Mutating a minibinder against a fungal small nuclear ribonucleoprotein F

The target was the probable small nuclear ribonucleoprotein F of Neurospora crassa.

Target sequence: MSFVPVNPRPFLQDLVNSFVTIRLKWGETEYVGRLVSIDSYMNIQLSDTKEYINRKFTGALGQVLIRCNNVLYIKKADEAETSGDVKMEE

Starting binder sequence: NPPSYNPENYIVVFLFLRGSGMDILQIIPKKALDELRRNLEEVVEDLRRRYGLSEEDVEEVRRDFEKVLQ

Computed backbone of the complex, before any changes:
């Protein structure tokens, strides 16, 4: 089996200004937020960030810096995938 | 013919390995996740050979991929 060869740096830059889901390597923790920047050490800055633990909303964090060594994966956010346990406030 | 891609169809896995301190990023098409699951040991072995990974690194890679595949 071989992976599709895509250069990671340009791919990640194409996600800037999109909402992304970042899952951490532990704690069953996900962040959904707007990707502001990725630095040369692959540290990730998000804005409008919501935290989810065990798939449950735990807080709105605003701006978040995520150290790259904590990250399991990043993908473009799908609101249906990330909002399943969030209740709308009316 | 330059390749065209849509970020919505991919997931980027961060393999930041404690044993070696090595940073490996794997871009995986979402449609390939079932194939990755079926061929996990081949993929892990390919990475081991490509990057010269220790046993500790290999176990970390396997665990990371297993978590991605949940």
């Amino acid at each position: 089996m071989s992976f599709v060869p895509v250069n990671p740096r340009p791919f990640l830059q194409d996600l800037v200004n999109s909402f992304v889901t970042i899952r951490l390597k532990w704690g069953e923790t996900e962040y959904v937020g707007r990707l502001v920047s990725i630095d040369s050490y692959m540290n990730i800055q998000l804005s409008d960030t919501k935290e989810y633990i065990n798939r449950k909303f735990t807080g709105a964090l605003g701006q978040v810096l995520i150290r790259c060594n904590n990250v399991l994966y990043i993908k473009k956010a799908d609101e249906a995938e990330t909002s399943g346990d969030v209740k709308m406030e009316e | 013919n330059p390749p065209s891609y849509n970020p919505e169809n991919y997931i980027v896995v961060f393999l930041f390995l404690r044993g070696s301190g090595m940073d490996i990023l794997q871009i995986i098409p979402k449609k390939a996740l079932d194939e990755l699951r079926r061929n996990l040991e081949e993929v892990v072995e390919d990475l081991r050979r490509r990057y010269g990974l220790s046993e500790e690194d290999v176990e970390e890679v396997r665990r990371d991929f297993e978590k991605v595949l949940q």

All structures and effects described here were predicted by computation, and none was checked by experiment.

The first variant changed the binder's Ile11 to Trp, Leu15 to Ala and Phe16 to Lys, and the predicted effect was strongly negative. Ile11 had rested against target Tyr73 and Phe16 against target Cys68 and Asn69, while Leu15 only grazed the target. The variant could not be placed reliably. Altering size and charge along one contacting strand may have spoiled its fit. The starting design remained the template, the basis for further mutations.

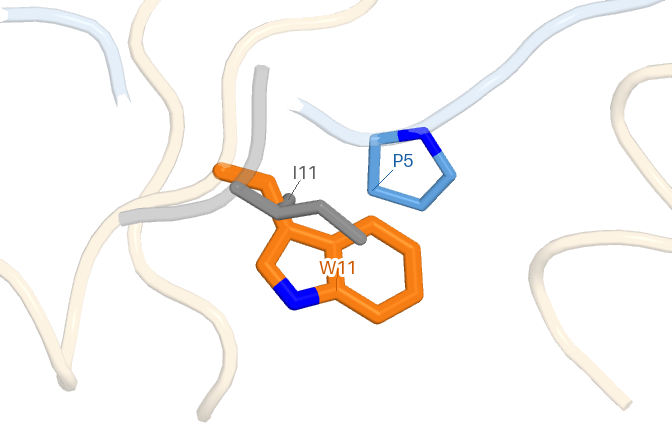
Ile11 to Trp near target Pro5, with the old binder laid onto the new pose; the old side chain is gray, the new one orange and target residues blue. Here and below, any dashes link polar atoms that lie close in one sampled model; a bond that most other predictions lack is treated as absent in the text.

Changing Tyr5 to Phe, Val12 to Leu and Ile27 to Lys was expected to hurt badly. Tyr5 had hydrogen-bonded to target Asp14, and all of the replaced residues had touched target Phe11. No dependable pose emerged. Phe lacks the hydroxyl of Tyr, Leu is larger than Val, and Lys brings charge to a nonpolar patch, so each could have contributed.

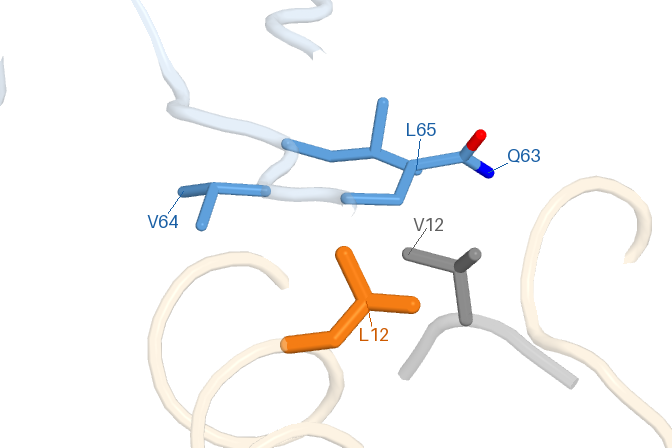
Val12 to Leu with target Gln63, Val64 and Leu65, the old binder overlaid on the new pose.

Leu25 to Ile with Asp46 to Glu had a slightly positive predicted effect. Position 25 stayed against target Pro8, while Glu46 reached target Ser2, where Asp had made no steady contact, plausibly because Glu is longer. Binder Arg18 also gained packing against target Trp26. Both mutations entered the template.

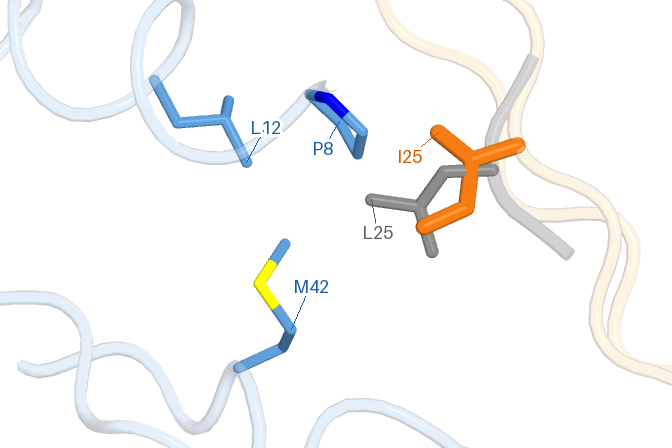
Leu25 to Ile with target Pro8, Leu12 and Met42.

For Val12 to Arg, Phe14 to Leu and Ile27 to Tyr, the prediction was strongly negative. In the template, Val12 and Phe14 formed backbone hydrogen bonds with target Ile74 and Leu72, pairing strand with strand, and their side chains lay on hydrophobic target residues. The variant had no trustworthy pose, but a long, charged Arg would probably suit that surface poorly.

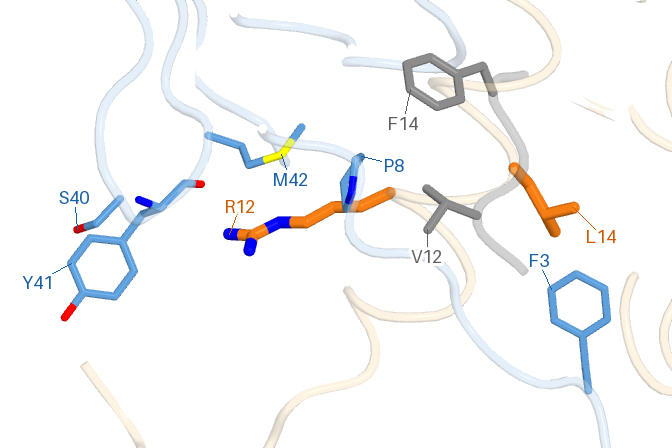
Val12 to Arg and Phe14 to Leu with target Phe3, Pro8, Tyr41 and Met42, the old binder overlaid on the new pose.

Together, Ile25 to Ala, Lys30 to Trp and Glu42 to Met were expected to hurt. Ile25 had touched target Pro8 and Lys30 target Lys75, whereas Glu42 had no steady partner. Ala may have covered the proline less well, though the new pose was too uncertain to tell.

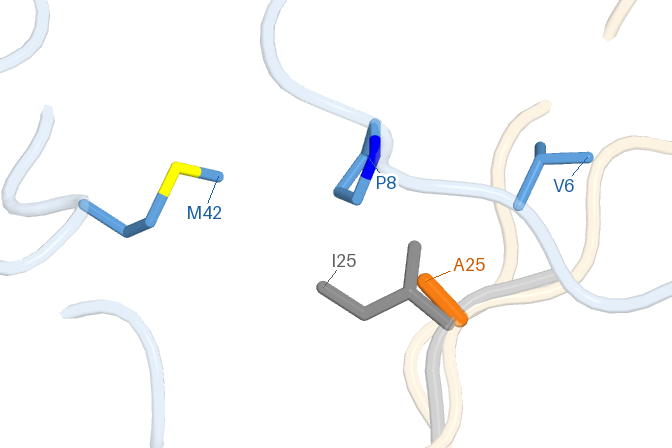
Ile25 to Ala with target Val6, Pro8 and Met42.

The next variant combined Phe16 to Trp, Ile27 to Trp and Asp64 to Tyr, with a large negative predicted effect. Asp64 had formed a salt bridge with target Lys25, which neutral Tyr cannot replace. The tryptophans may also have been too bulky where Phe16 had met target Asn69 and Ile27 had met target Val6, Pro8 and Phe11. No reliable placement was found.

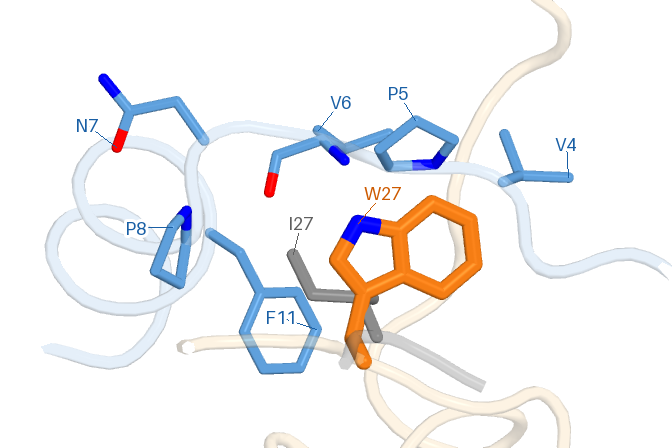
Ile27 to Trp with target Val6, Pro8 and Phe11.

Pro7 to Leu, Phe14 to Leu and Glu46 to Leu were expected to hurt greatly. Pro7 had contacted target Phe11 and Leu15, Glu46 target Ser2, and Phe14 target Met42, Val71 and Ile74. The pose was again unresolved. Both variants carrying Leu14 fared poorly, hinting that the aromatic ring mattered, although neither isolated it.

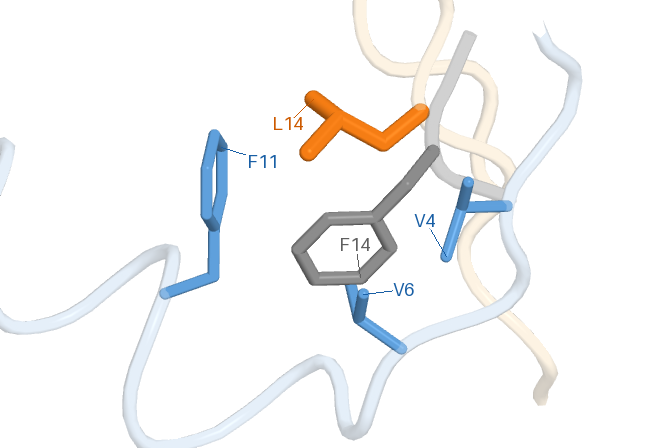
Phe14 to Leu with target Val4, Val6 and Phe11, the old binder overlaid on the new pose.

Glu8 to Asp, Gln26 to Leu and Val58 to Ala were expected to help. Asp8 kept the salt bridge to target Lys76, Leu26 kept the contact with target Phe3, and position 58 still had no steady target contact. Elsewhere, binder Glu60 gained a salt bridge to target Lys25, while binder Lys67 lost one to target Glu28. Leu may suit an aromatic neighbor better than Gln, but the contacts offered no clear explanation. All three mutations were carried forward.

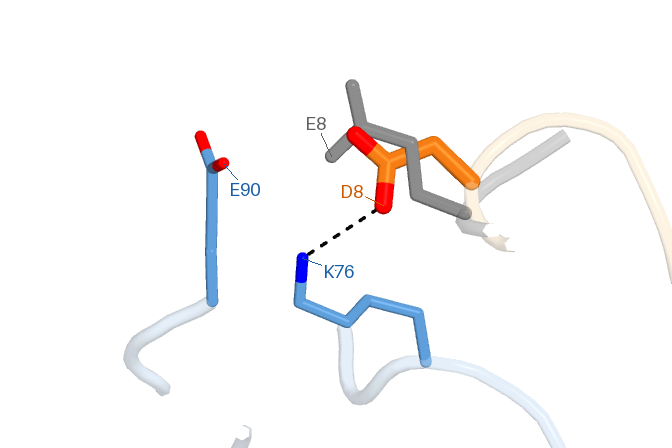
Glu8 to Asp with target Lys76 and Glu90.

With Asn6 to Tyr, Ile27 to Val and Gln70 to Asn, the predicted effect was positive. Tyr6 settled against target Phe11, where Asn had lacked a steady contact, and the smaller Val27 still reached target Val6, Pro8 and Phe11. Position 70 lost its hydrogen bond to target Arg23. Binder Tyr10 gained a hydrogen bond to the backbone of target Phe11 and packing against target Leu15. A closer fit around Phe11 may explain the gain, and this variant became the template.

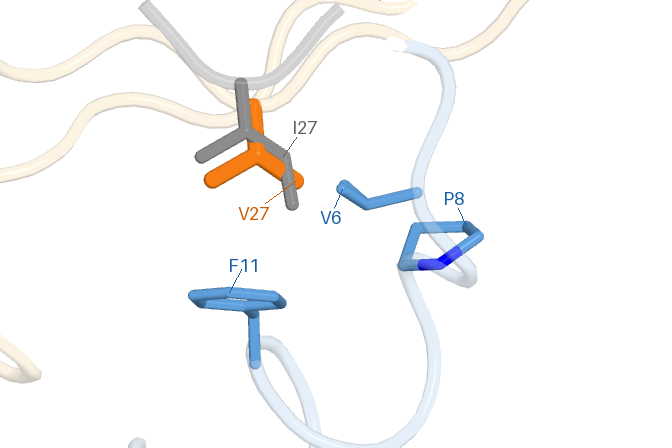
Ile27 to Val with target Val6, Pro8 and Phe11.

Pairing Val12 to Leu with Val27 to Ile gave a strongly negative prediction. Leu12 retained the backbone bond to target Ile74, but its packing moved from that residue to target Phe11. Ile27 lost target Pro8, and binder Tyr10 lost target Leu15. Each mutation added only one carbon, suggesting that this region had little spare room.

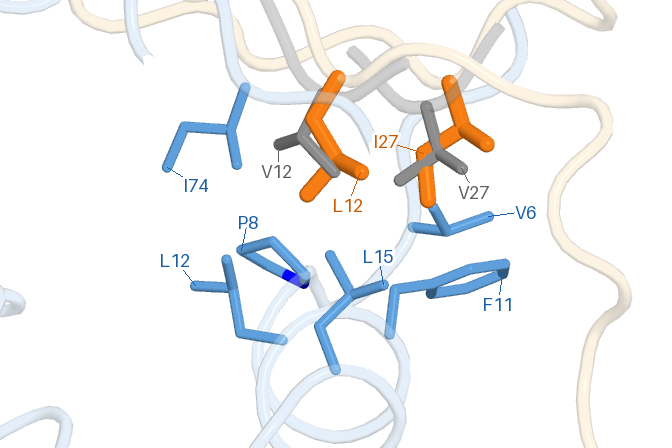
Val12 to Leu and Val27 to Ile with target Pro8, Phe11, Leu12 and Ile74.

Val12 to Leu and Val27 to Ile, now joined by Arg18 to Lys, were expected to hurt severely. The binder adopted a different pose in which its strands traded places: Ile27 paired with target Ile74, and Leu12 lay on target Val6 and Pro8. Lys18 lacked the contact Arg had made with target Trp26. Even conservative mutations could thus rearrange the modelled complex.

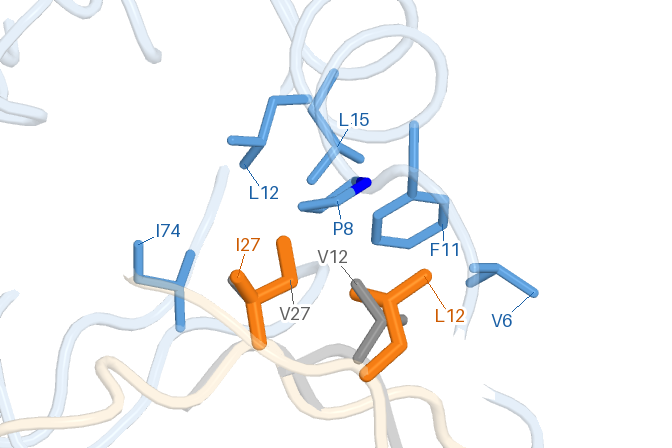
Val27 to Ile and Val12 to Leu with target Val6, Pro8, Phe11 and Ile74, the old binder overlaid on the new pose.

The predicted effect of Val13 to Ser, Lys30 to Gln and Arg50 to Phe was strongly negative. Ser13 gained a hydrogen bond to the backbone of target Leu72, and Phe50 met target Pro5. However, the salt bridge from Lys30 to target Asp78 disappeared, as did the hydrogen bond from Arg50 to the backbone of target Phe3. The new contacts apparently did not compensate, and Ser may also have supported the strand less well than Val.

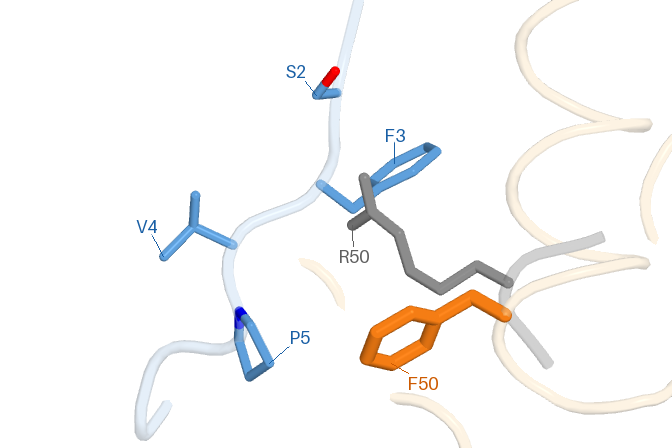
Arg50 to Phe with target Ser2, Phe3, Val4 and Pro5.

A variant carrying Arg18 to Thr, Arg50 to Glu and Asp64 to Ala was expected to hurt greatly. These positions lost, respectively, the packing against target Trp26, the hydrogen bond to target Phe3 and the salt bridge to target Lys25. The pose shifted, and binder Tyr10 came away from target Phe11 and Leu15. The original charged residues may therefore have helped hold the binder in position.

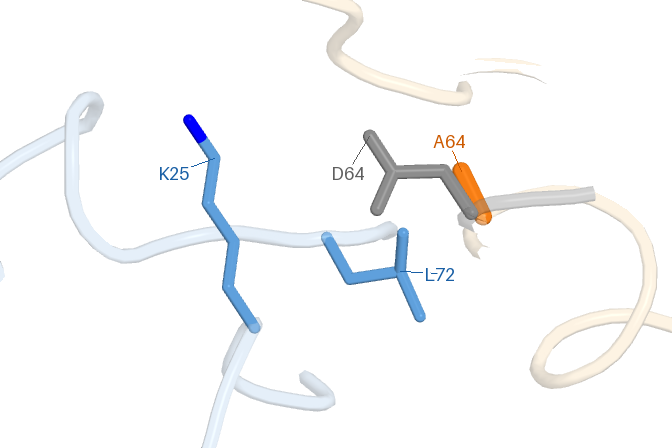
Asp64 to Ala with target Lys25 and Leu72.

Leu15 to Phe, Val27 to Ile and Asp64 to Ile had a large negative predicted effect. Leu15 had only brushed target Lys25, while Asp64 had paired with its charge. Leaving that lysine among nonpolar side chains could be costly, but without a credible pose the cause stayed unclear.

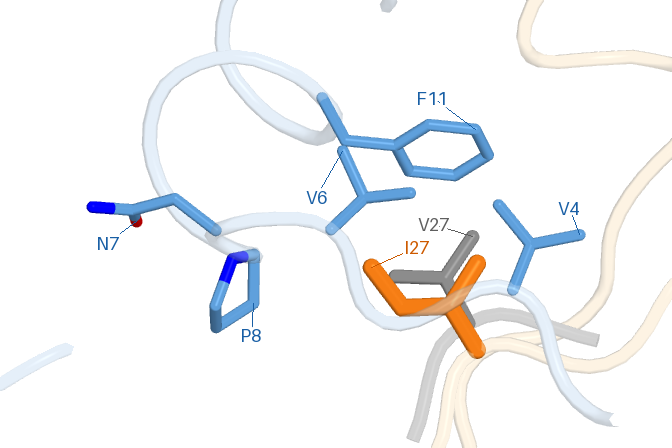
Val27 to Ile with target Val4, Val6, Pro8 and Phe11.

Mutating Tyr10 to Leu, Val43 to Ile and Arg50 to Glu was expected to hurt badly. Leu10 still touched target Phe11 but lost the hydrogen bond to its backbone and the contact with target Leu15. Ile43 kept target Phe3 but not Met1, and Glu50 made no bond to the Phe3 backbone. Unlike Tyr and Arg, neither Leu nor charged Glu has a side-chain hydrogen-bond donor, which may account for part of the loss.

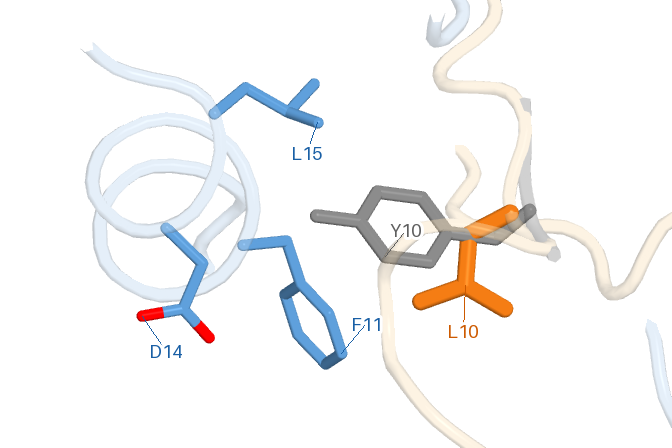
Tyr10 to Leu with target Phe11, Asp14 and Leu15.

For Met22 to Ile, Ile25 to Ala and Asn70 to Gln, the predicted effect was probably negative. Ala25 kept target Pro8 and added a backbone bond to target Val6, Gln70 bonded to target Arg23, and position 22 still had no steady partner. Against these gains, binder Tyr10, Phe14 and Val27 lost packing with target Leu15, Leu72 and Pro8, respectively. This mixed picture did not settle the cause, and the template was kept.

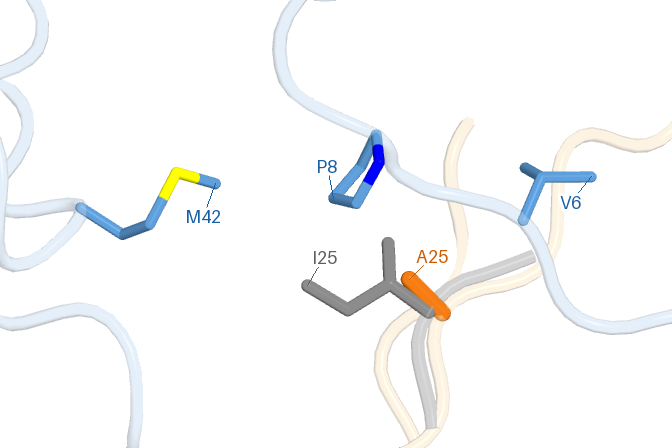
Ile25 to Ala with target Val6, Pro8 and Met42.

Tyr10 to His with Val27 to Ile was expected to hurt severely. His10 stayed on target Phe11 but, perhaps being too short, made neither the bond to its backbone nor the contact with target Leu15. Ile27 again missed target Pro8.

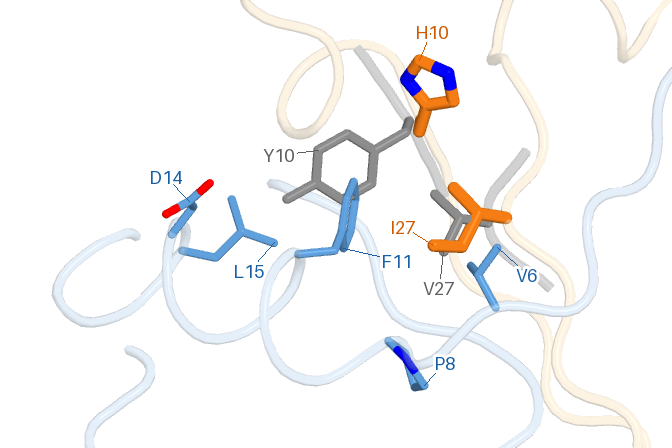
Val27 to Ile and Tyr10 to His with target Val6, Pro8, Phe11 and Leu15.

Combining Gly19 to Lys with Val27 to Ile produced a strongly negative predicted effect. Position 19 had no steady target contact before or after, though its loop may have needed the flexibility of Gly. Ile27 lost target Pro8, and binder Tyr10 lost its hydrogen bond to target Phe11 and its packing against target Leu15. Every return to Ile27 fared poorly, but it was never tested alone, and Ile had reached Pro8 in earlier templates. Any preference for Val may therefore have depended on accompanying changes such as Tyr6.

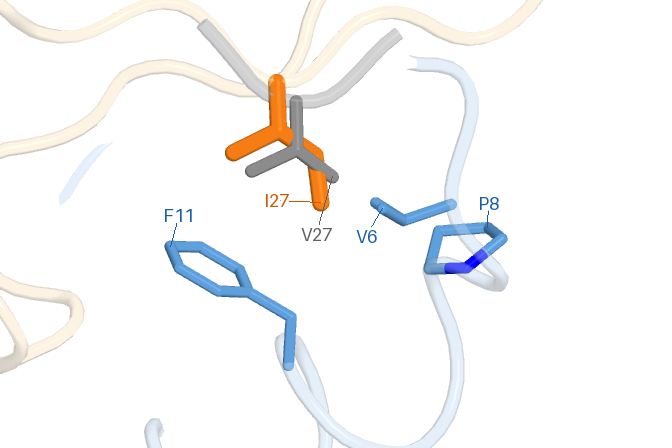
Val27 to Ile with target Val6, Pro8 and Phe11.

The best design was thus the template carrying Asn6 to Tyr, Glu8 to Asp, Leu25 to Ile, Gln26 to Leu, Ile27 to Val, Asp46 to Glu, Val58 to Ala and Gln70 to Asn. Their combined predicted effect relative to the start was strongly positive, and the interface was modelled with confidence.

Final binder sequence: NPPSYYPDNYIVVFLFLRGSGMDIILVIPKKALDELRRNLEEVVEELRRRYGLSEEDAEEVRRDFEKVLN

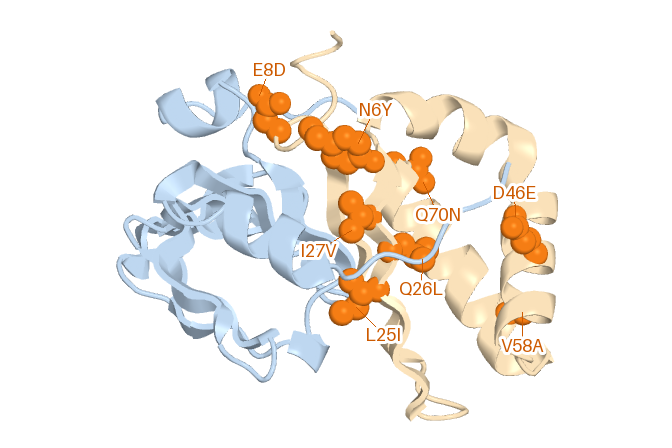
The whole final complex, with the target pale blue, the binder pale orange and side chains that differ from the start as orange spheres.

Overall, the predictions favored a binder strand paired with target Leu72 and Ile74, presenting a compact Val at position 12 and aromatic Phe at 14 and 16. For the nonpolar patch around target Pro8 and Phe11, they favored binder Ile25, a small Val27, an aromatic ring at position 6, and Tyr10, which both packed and hydrogen-bonded. Binder Ile28, Leu36 and Val43 supplied a hydrophobic seat for target Phe3.

Around this core, the favored design placed acidic Asp8 and Asp64 by target Lys76 and Lys25, Glu46 by target Ser2, Lys30 by target Asp78, and long Arg18 and Arg50 by target Trp26 and the Phe3 backbone. The predictions disfavored variants that added bulk or charge at binder positions 12, 16 or 27, shortened Tyr10 or Phe14, or removed the polar contacts of Lys30, Arg50 or Asp64. Because mutations always came in groups, these preferences are firmer as a pattern than for any single position.